# Designing a minibinder against an archaeal TATA-box binding protein

The binder covers an exposed strand of its target, the loop leading into that strand and one side of a neighboring helix. The target is TATA-box binding protein (TBP) from Candidatus Micrarchaeota. All structures and binding outcomes here are computed, not measured.

Target sequence: MVKAKNPKKVSKSKPVAKESVKERGNSSLDNPKINIQNIVVSADLHATIDLYSLSKDVKAVDYEPEQFPGAIFRVPESKAIILFKNGKMICTGSKTEKEVKEVLDYVSKVVSKFVVSLN

Starting binder, 90 residues: MNAILYYNLVITLKKEESARSFMKKLVKLFGGGNDFEITEDYTSNDDFSILMVKKDDLYHLFFRFKREKDYDEDDEEDEDEIVYYLEGLQ

Folding the sequences together gives this model.
Amino acid sequence: MVKAKNPKKVSKSKPVAKESVKERGNSSLDNPKINIQNIVVSADLHATIDLYSLSKDVKAVDYEPEQFPGAIFRVPESKAIILFKNGKMICTGSKTEKEVKEVLDYVSKVVSKFVVSLN
Amino acid sequence: MNAILYYNLVITLKKEESARSFMKKLVKLFGGGNDFEITEDYTSNDDFSILMVKKDDLYHLFFRFKREKDYDEDDEEDEDEIVYYLEGLQ
């Protein structure tokens, strides 16, 4: 089974058998217009993070545990990234799957030297 | 690392019949749970929701669903796009 609730990857899809009407074939054809409004990512790094050291050394990161238990990354206003000590994180505001991957790669790289243990 | 991606999409179609057909396909493909709330224009459960709204003579499906992914360090470019998959459903 592919990833739960995820559609199959397109690489296995064959051309549409109903292409009796080519892409130009129907001016009244009702092609869906698809727009991603937002992707919220809930991810797990499977690591325990020293958020204090992270926030001290990385200026883009705010951590005030008396107010909120997660570290908050300063990112473009269209996005928000929150990271918790147990390695769980949330990112909002991505509009493509490429942006999601970029955010996860960014967080992973910034956090890597503040990992206390792997979970 | 593993992640859950929560998508908020708008799918726009010109005809009500097309929008309702697309909505049924989405329920079949993404509706993995039970306990659906189903009305003419709204279907939901814990895993997804679809709301059809008519505006400016167009039919908009506000579609929310989740997708689980495992990210490998070596897999920098993922060219699979949910948009491409959904465009192929008609």

The binder's first strand pairs with target residues 33 to 44 through backbone hydrogen bonds. Mutations always refer to the binder, and each mutant is built from and compared with the current lead, initially the starting design.

## The paired strand and its flanks

What does L9->A + Q90->N do? L9 rests against target I36, while Q90 lies on target P32 and hydrogen-bonds to the backbone of D30. Predicted binding hardly changes. The pose shifts and A9 only grazes the strand, but binder Y7 reaches target I36, perhaps compensating. N90 bonds to target N31.

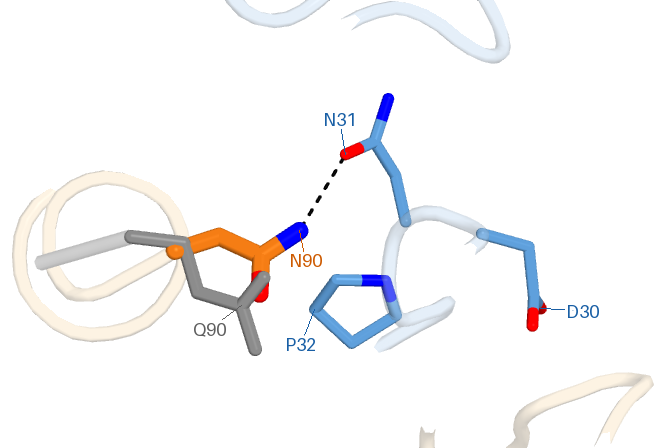
Q90->N beside target D30, N31 and P32, with the old side chain gray, the new one orange and target residues blue. Here and below, any dashes link polar atoms that lie close in one sampled model; the discussion ignores those that don't recur across predictions.

How about Y6->M + L86->A? Y6 pairs with target V40 and leans on its side chain, and L86 touches target I34. This mutant is far less likely to bind, by the model, and has no reliable placement. Lost hydrophobic cover over I34 is one possible cause, but the two mutations cannot be separated.

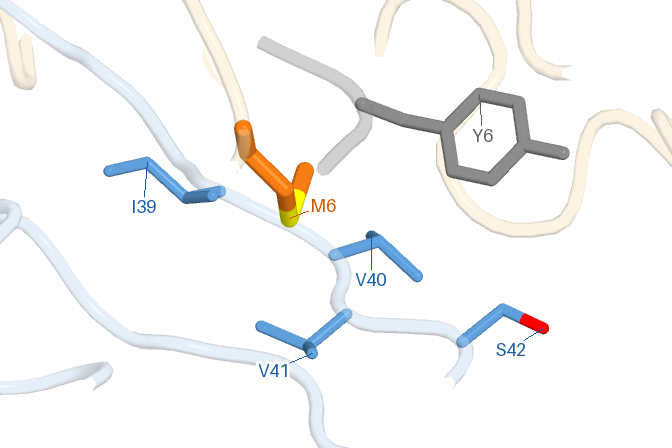
Y6->M near target I39 to S42, with the mutant laid onto the earlier pose.

What follows from V10->I + E77->K? Binder V10 pairs with target N35 and touches Q37, while E77 brushes target K101. The mutant performs about equally in silico. I10 repeats valine's contacts, as a similar branched residue might, and K77 finds no lasting partner.

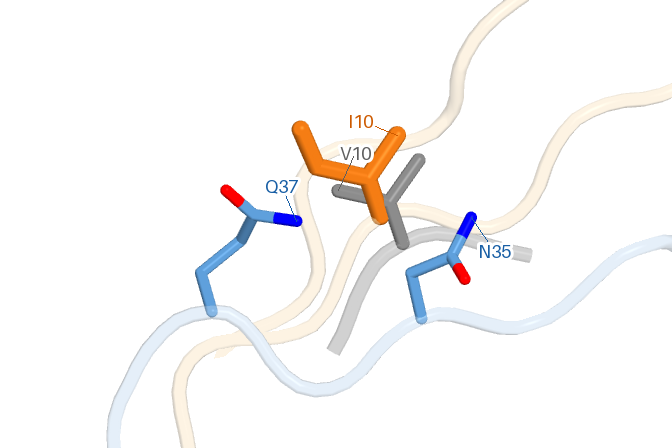
V10->I beside target N35 and Q37.

And L9->A + L13->Y? L9 meets target I36, and L13 lies against target D30 and P32. The pair is predicted to boost binding and becomes the current lead. The pose shifts: Y13 sits on target P32, binder I11 joins it, and Y7 reaches target I36, although backbone bonds to target K33 and D30 disappear. Aromatic rings stack well on proline, which may explain the gain. Since A9 brought no gain alongside N90, tyrosine is the likelier contributor, but it is not tested alone.

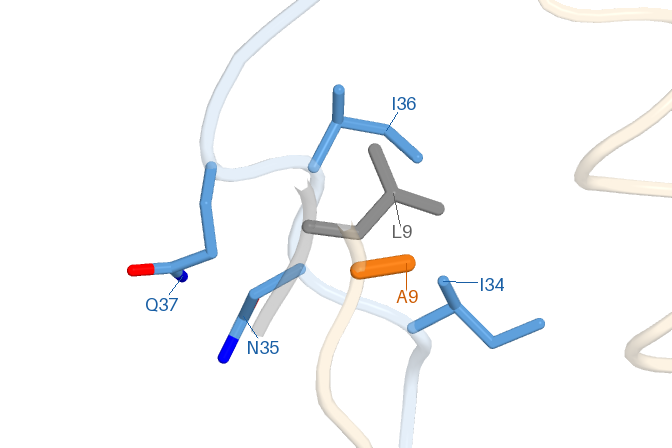
L9->A beside target I34 to Q37.

## Around the target helix

Where does Y71->F + D80->H take us? Y71 touches target L104, and D80 skims target T96 and E97. The model sees little difference. In a shifted pose, F71 covers target V100, K101 and L104, while H80 stays peripheral. Binder N2 and A3 lose their contacts, possibly offsetting the broader packing.

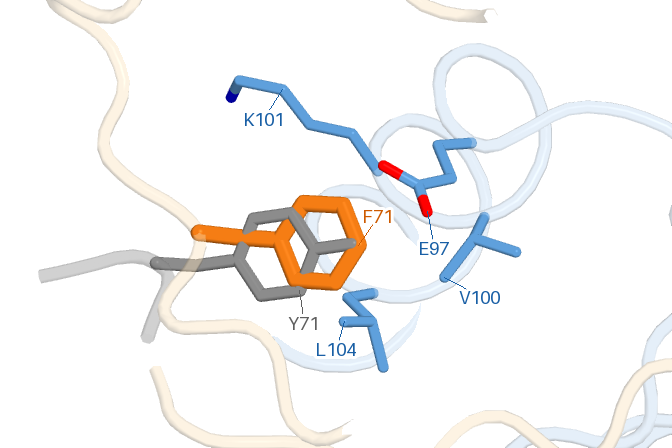
Y71->F near target E97, V100, K101 and L104, with the old binder laid onto the new pose.

What about M1->E + R64->Y? M1 nestles against target A43, L45 and L104, whereas R64 has no regular partner. Predicted binding holds level. E1 still touches L45 and adds a hydrogen bond to target S108, and Y64 stays out of contact. The chain's tip apparently accepts a polar side chain.

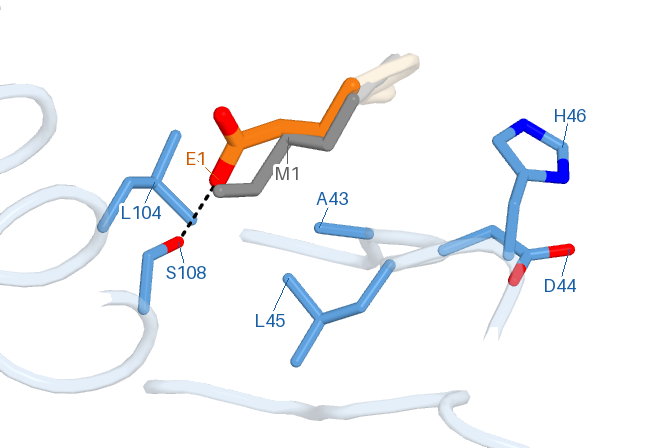
M1->E near target A43, L45, L104 and S108.

Does G31->M + E77->V matter, when neither old residue keeps contact with the target? This mutant outperforms in silico and takes over as the current lead. V77 settles against target E97, K98 and K101, and binder Y71 gains a bond to E97 as Y7 loses its own. Valine plausibly suits the hydrocarbon stems of these long side chains, which lysine at 77 failed to engage. M31 stays out of contact but could stabilize its helix, so the credit remains uncertain.

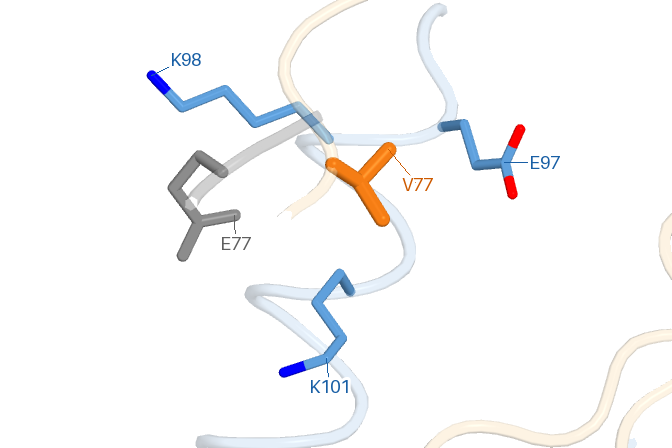
E77->V beside target E97, K98 and K101.

What happens with Y71->F + Q90->E? Y71 now bonds to target E97 and covers V100, K101 and L104, while Q90 bonds to the backbone of target P32. The mutant is about as likely to bind, by the model. F71 preserves the packing, binder Y7 takes over the bond to E97, and E90 only grazes P32. The hydroxyl at 71 looks dispensable.

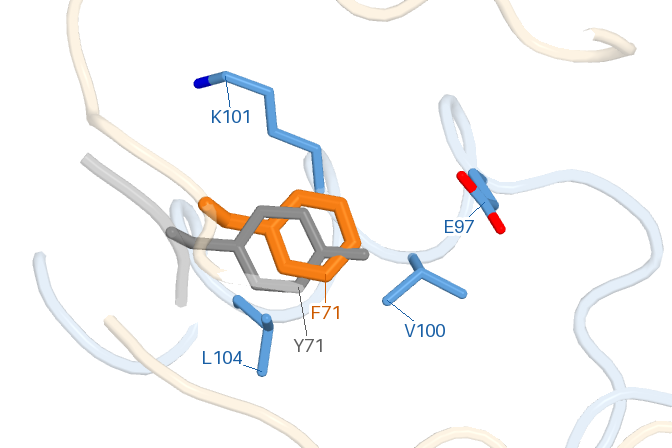
Y71->F beside target E97, V100, K101 and L104.

How does Y6->E + D80->N fare? Y6 pairs with and leans on target V40. D80 touches target T96 and bonds to the backbone of E97, close to that residue's negative charge. The result is a tie in silico. E6 retains the backbone pairing without the packing, and N80 turns toward target R24. Position 6 apparently needs no ring, which casts more suspicion on the earlier L86->A.

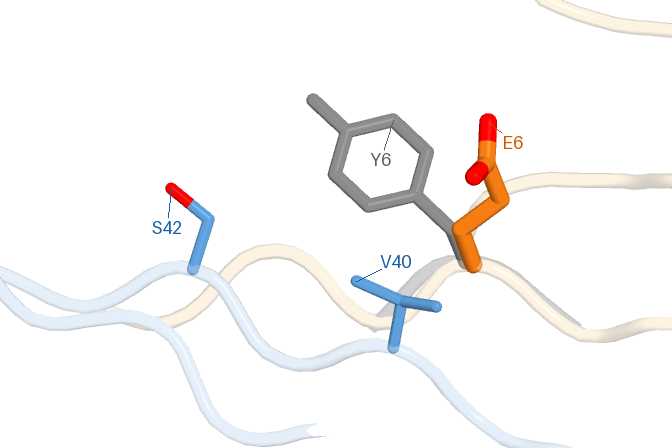
Y6->E beside target V40 and S42.

## The binder's sheet and its neighbors

What should we expect of N8->L + Y71->N? N8 pairs with target Q37 and N38, and Y71 spans target E97, V100, K101 and L104. The combination is predicted to diminish binding sharply. The pose moves, and L8 keeps the pairing while adding contact with Q37, but N71 loses the target. Since phenylalanine is tolerated at 71, losing the ring is the likelier cause, though leucine may contribute.

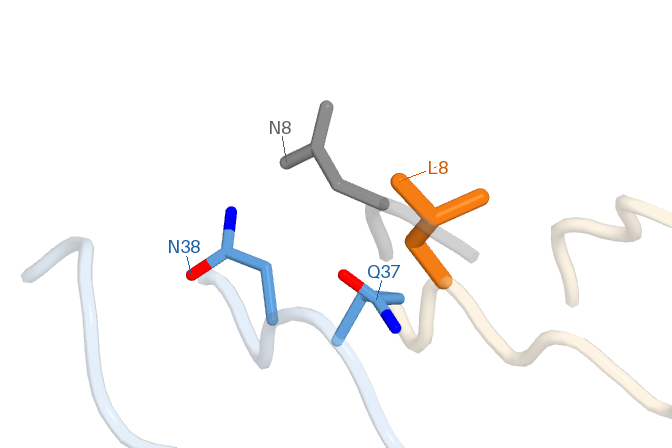
N8->L beside target Q37 and N38.

What comes of K14->Q + K69->P? K14 touches target L29 and forms a salt bridge with D30, while K69 forms one with target E97. Binding is predicted to stay much the same. Both replacements make only glancing contact, and binder Y7 bonds to E97 again. Neither bridge seems essential, perhaps because exposed charges are already well satisfied by water.

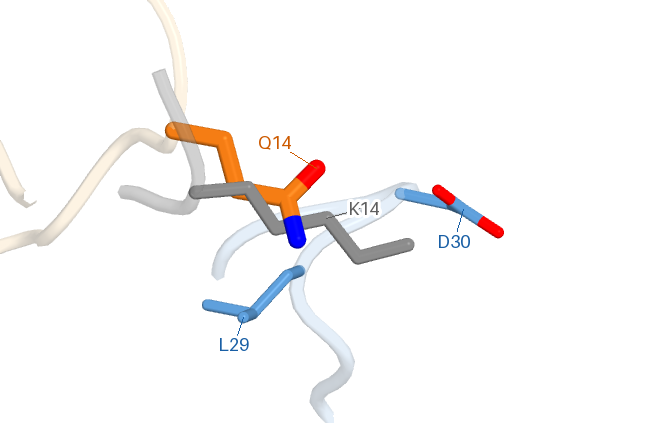
K14->Q near target L29 and D30.

And K69->N + Y85->L? K69 bridges to target E97, and Y85 has no lasting target contact. The model rates this mutant level with the current lead. N69 hydrogen-bonds to E97 and L85 stays unengaged, so a neutral partner at 69 appears sufficient.

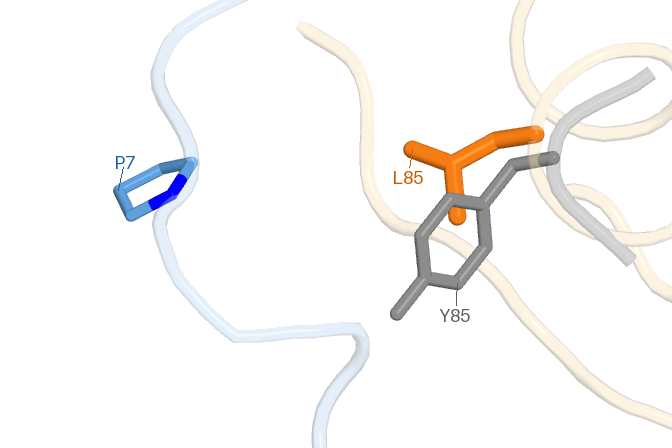
Y85->L near target P7.

What does A9->K + E68->M bring? A9 sits lightly against target I34 to Q37, and E68 makes no regular contact. The mutant underperforms heavily in silico, with no dependable docked structure. Lysine may force a long, charged chain against the hydrophobic target I34 and I36, although an effect of M68 on the fold cannot be excluded.

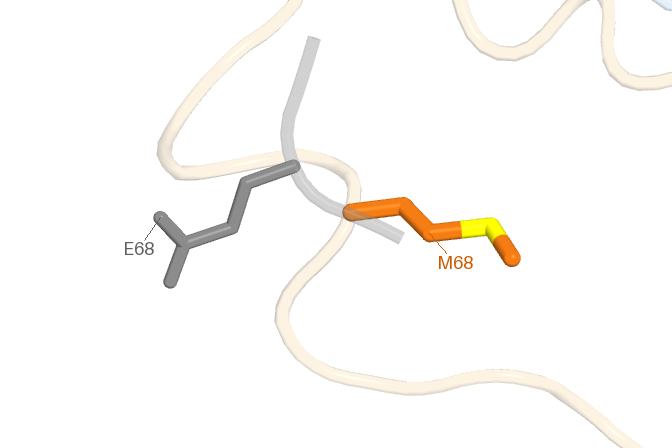
E68->M, with the mutant laid onto the earlier pose and no target residue close enough to draw.

How about Y6->L + R67->E? Y6 lies on target V40, and R67 forms a salt bridge with target E97. By the model, this mutant is much less likely to bind, and its placement is unresolved. Reversing the charge next to E97 would plausibly turn attraction into repulsion. Yet both mutants with a hydrophobic replacement at 6 fare badly, so leucine remains a suspect.

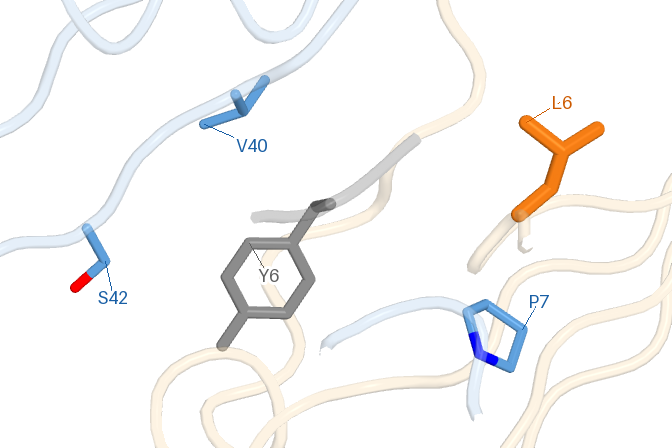
Y6->L near target P7, V40 and S42, with the mutant laid onto the earlier pose.

## The acidic loop and mid-strand

What is the effect of V77->I + D78->Y? V77 rests on target E97, K98 and K101, while D78 has no settled partner. Predicted binding is essentially unchanged. I77 touches the same three residues and Y78 adds no stable contact, suggesting that either branched side chain fills this spot.

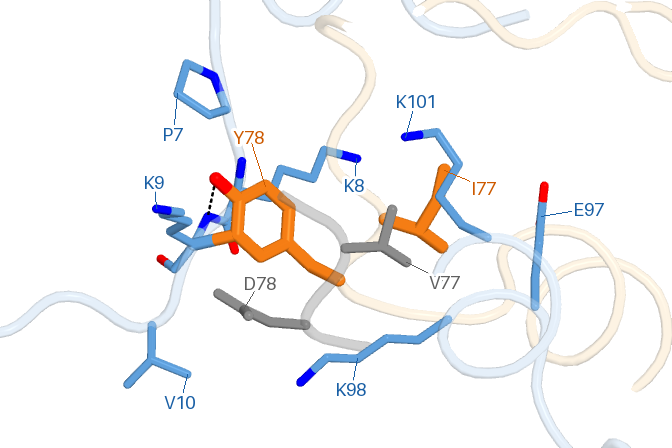
V77->I + D78->Y near target P7 to V10, E97, K98 and K101.

What about A9->F + Y13->M? A9 skims target I34 to Q37, and Y13 lies on target P32. A steep drop in binding is predicted. F9 contacts target I34 and I36, and M13 contacts D30 and P32, but the pose shifts and binder Y7 loses I36. The new ring may crowd the paired strands, the lost ring at 13 may matter, or both.

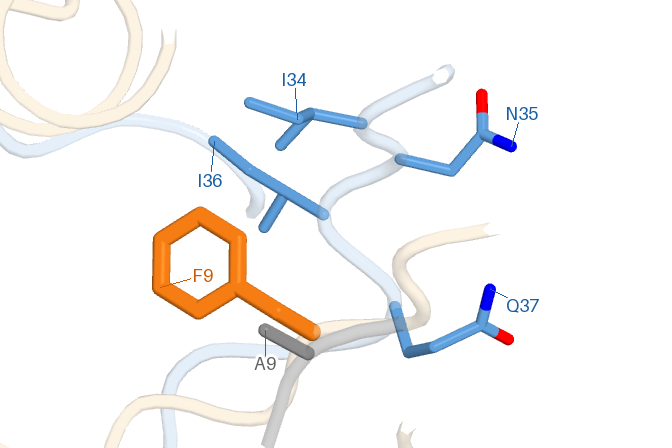
A9->F near target I34 to Q37, with the old binder laid onto the new pose.

How does N8->D + D80->N compare? N8 pairs with target Q37 and N38, and D80 sits by target T96 and E97. The mutant keeps pace in silico. D8 preserves the pairing, which needs only backbone atoms, while N80 lets go of the target. Removing repulsion from E97 may balance the lost contacts.

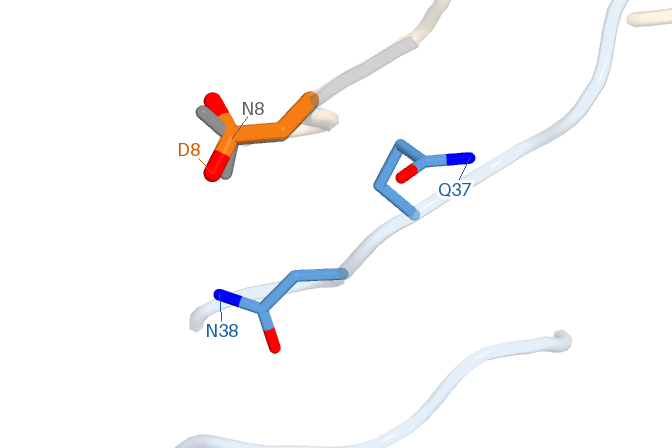
N8->D beside target Q37 and N38, with the old binder laid onto the new pose.

And D80->N + Y84->N? D80 contacts target T96 and E97, whereas Y84 has no consistent partner. The model again finds no clear difference. The pose shifts and neither asparagine holds on to the target, so neither position appears critical.

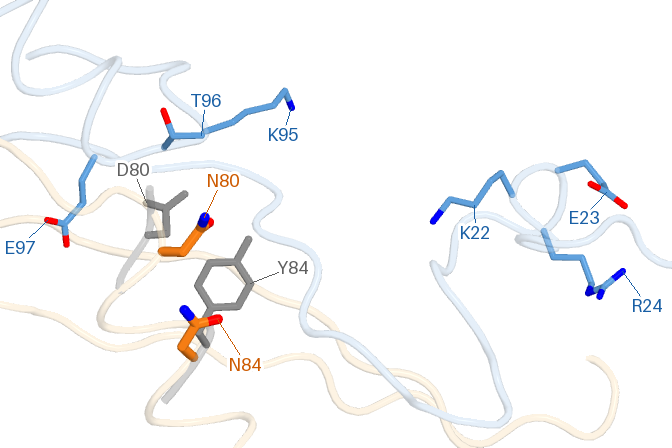
D80->N + Y84->N near target K22 to R24 and K95 to E97.

## What this surface asks of a binder

The best design carries L9->A + L13->Y + G31->M + E77->V. It outperforms the start in silico, and its interface is confidently predicted.

Final sequence: MNAILYYNAVITYKKEESARSFMKKLVKLFMGGNDFEITEDYTSNDDFSILMVKKDDLYHLFFRFKREKDYDEDDEVDEDEIVYYLEGLQ

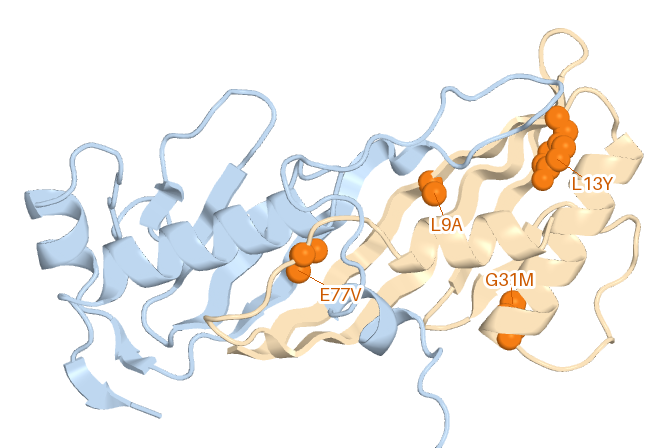
The final complex, with the target pale blue, the binder pale orange and side chains that differ from the start as orange spheres.

The predictions favor a strand that pairs with target N35 to D44 through binder positions 2, 4, 6, 8 and 10, with L5, Y7 and I11 covering the hydrophobic residues alongside. They favor tyrosine at 13 against target P32, an aromatic ring at 71 over target V100, K101 and L104, and valine or isoleucine at 77 against target E97, K98 and K101. Alanine at 9 and methionine at 31 accompany the gains, without separate evidence of benefit. Positions 1, 14, 69, 80 and 90 accept substitutions.

The model favors keeping L86 against target I34 and R67 beside target E97. It disfavors mutants with lysine or phenylalanine at 9, methionine or leucine at 6, or asparagine at 71 together with leucine at 8. Every one of these warnings comes from a double mutant, so blame for any single residue is an inference.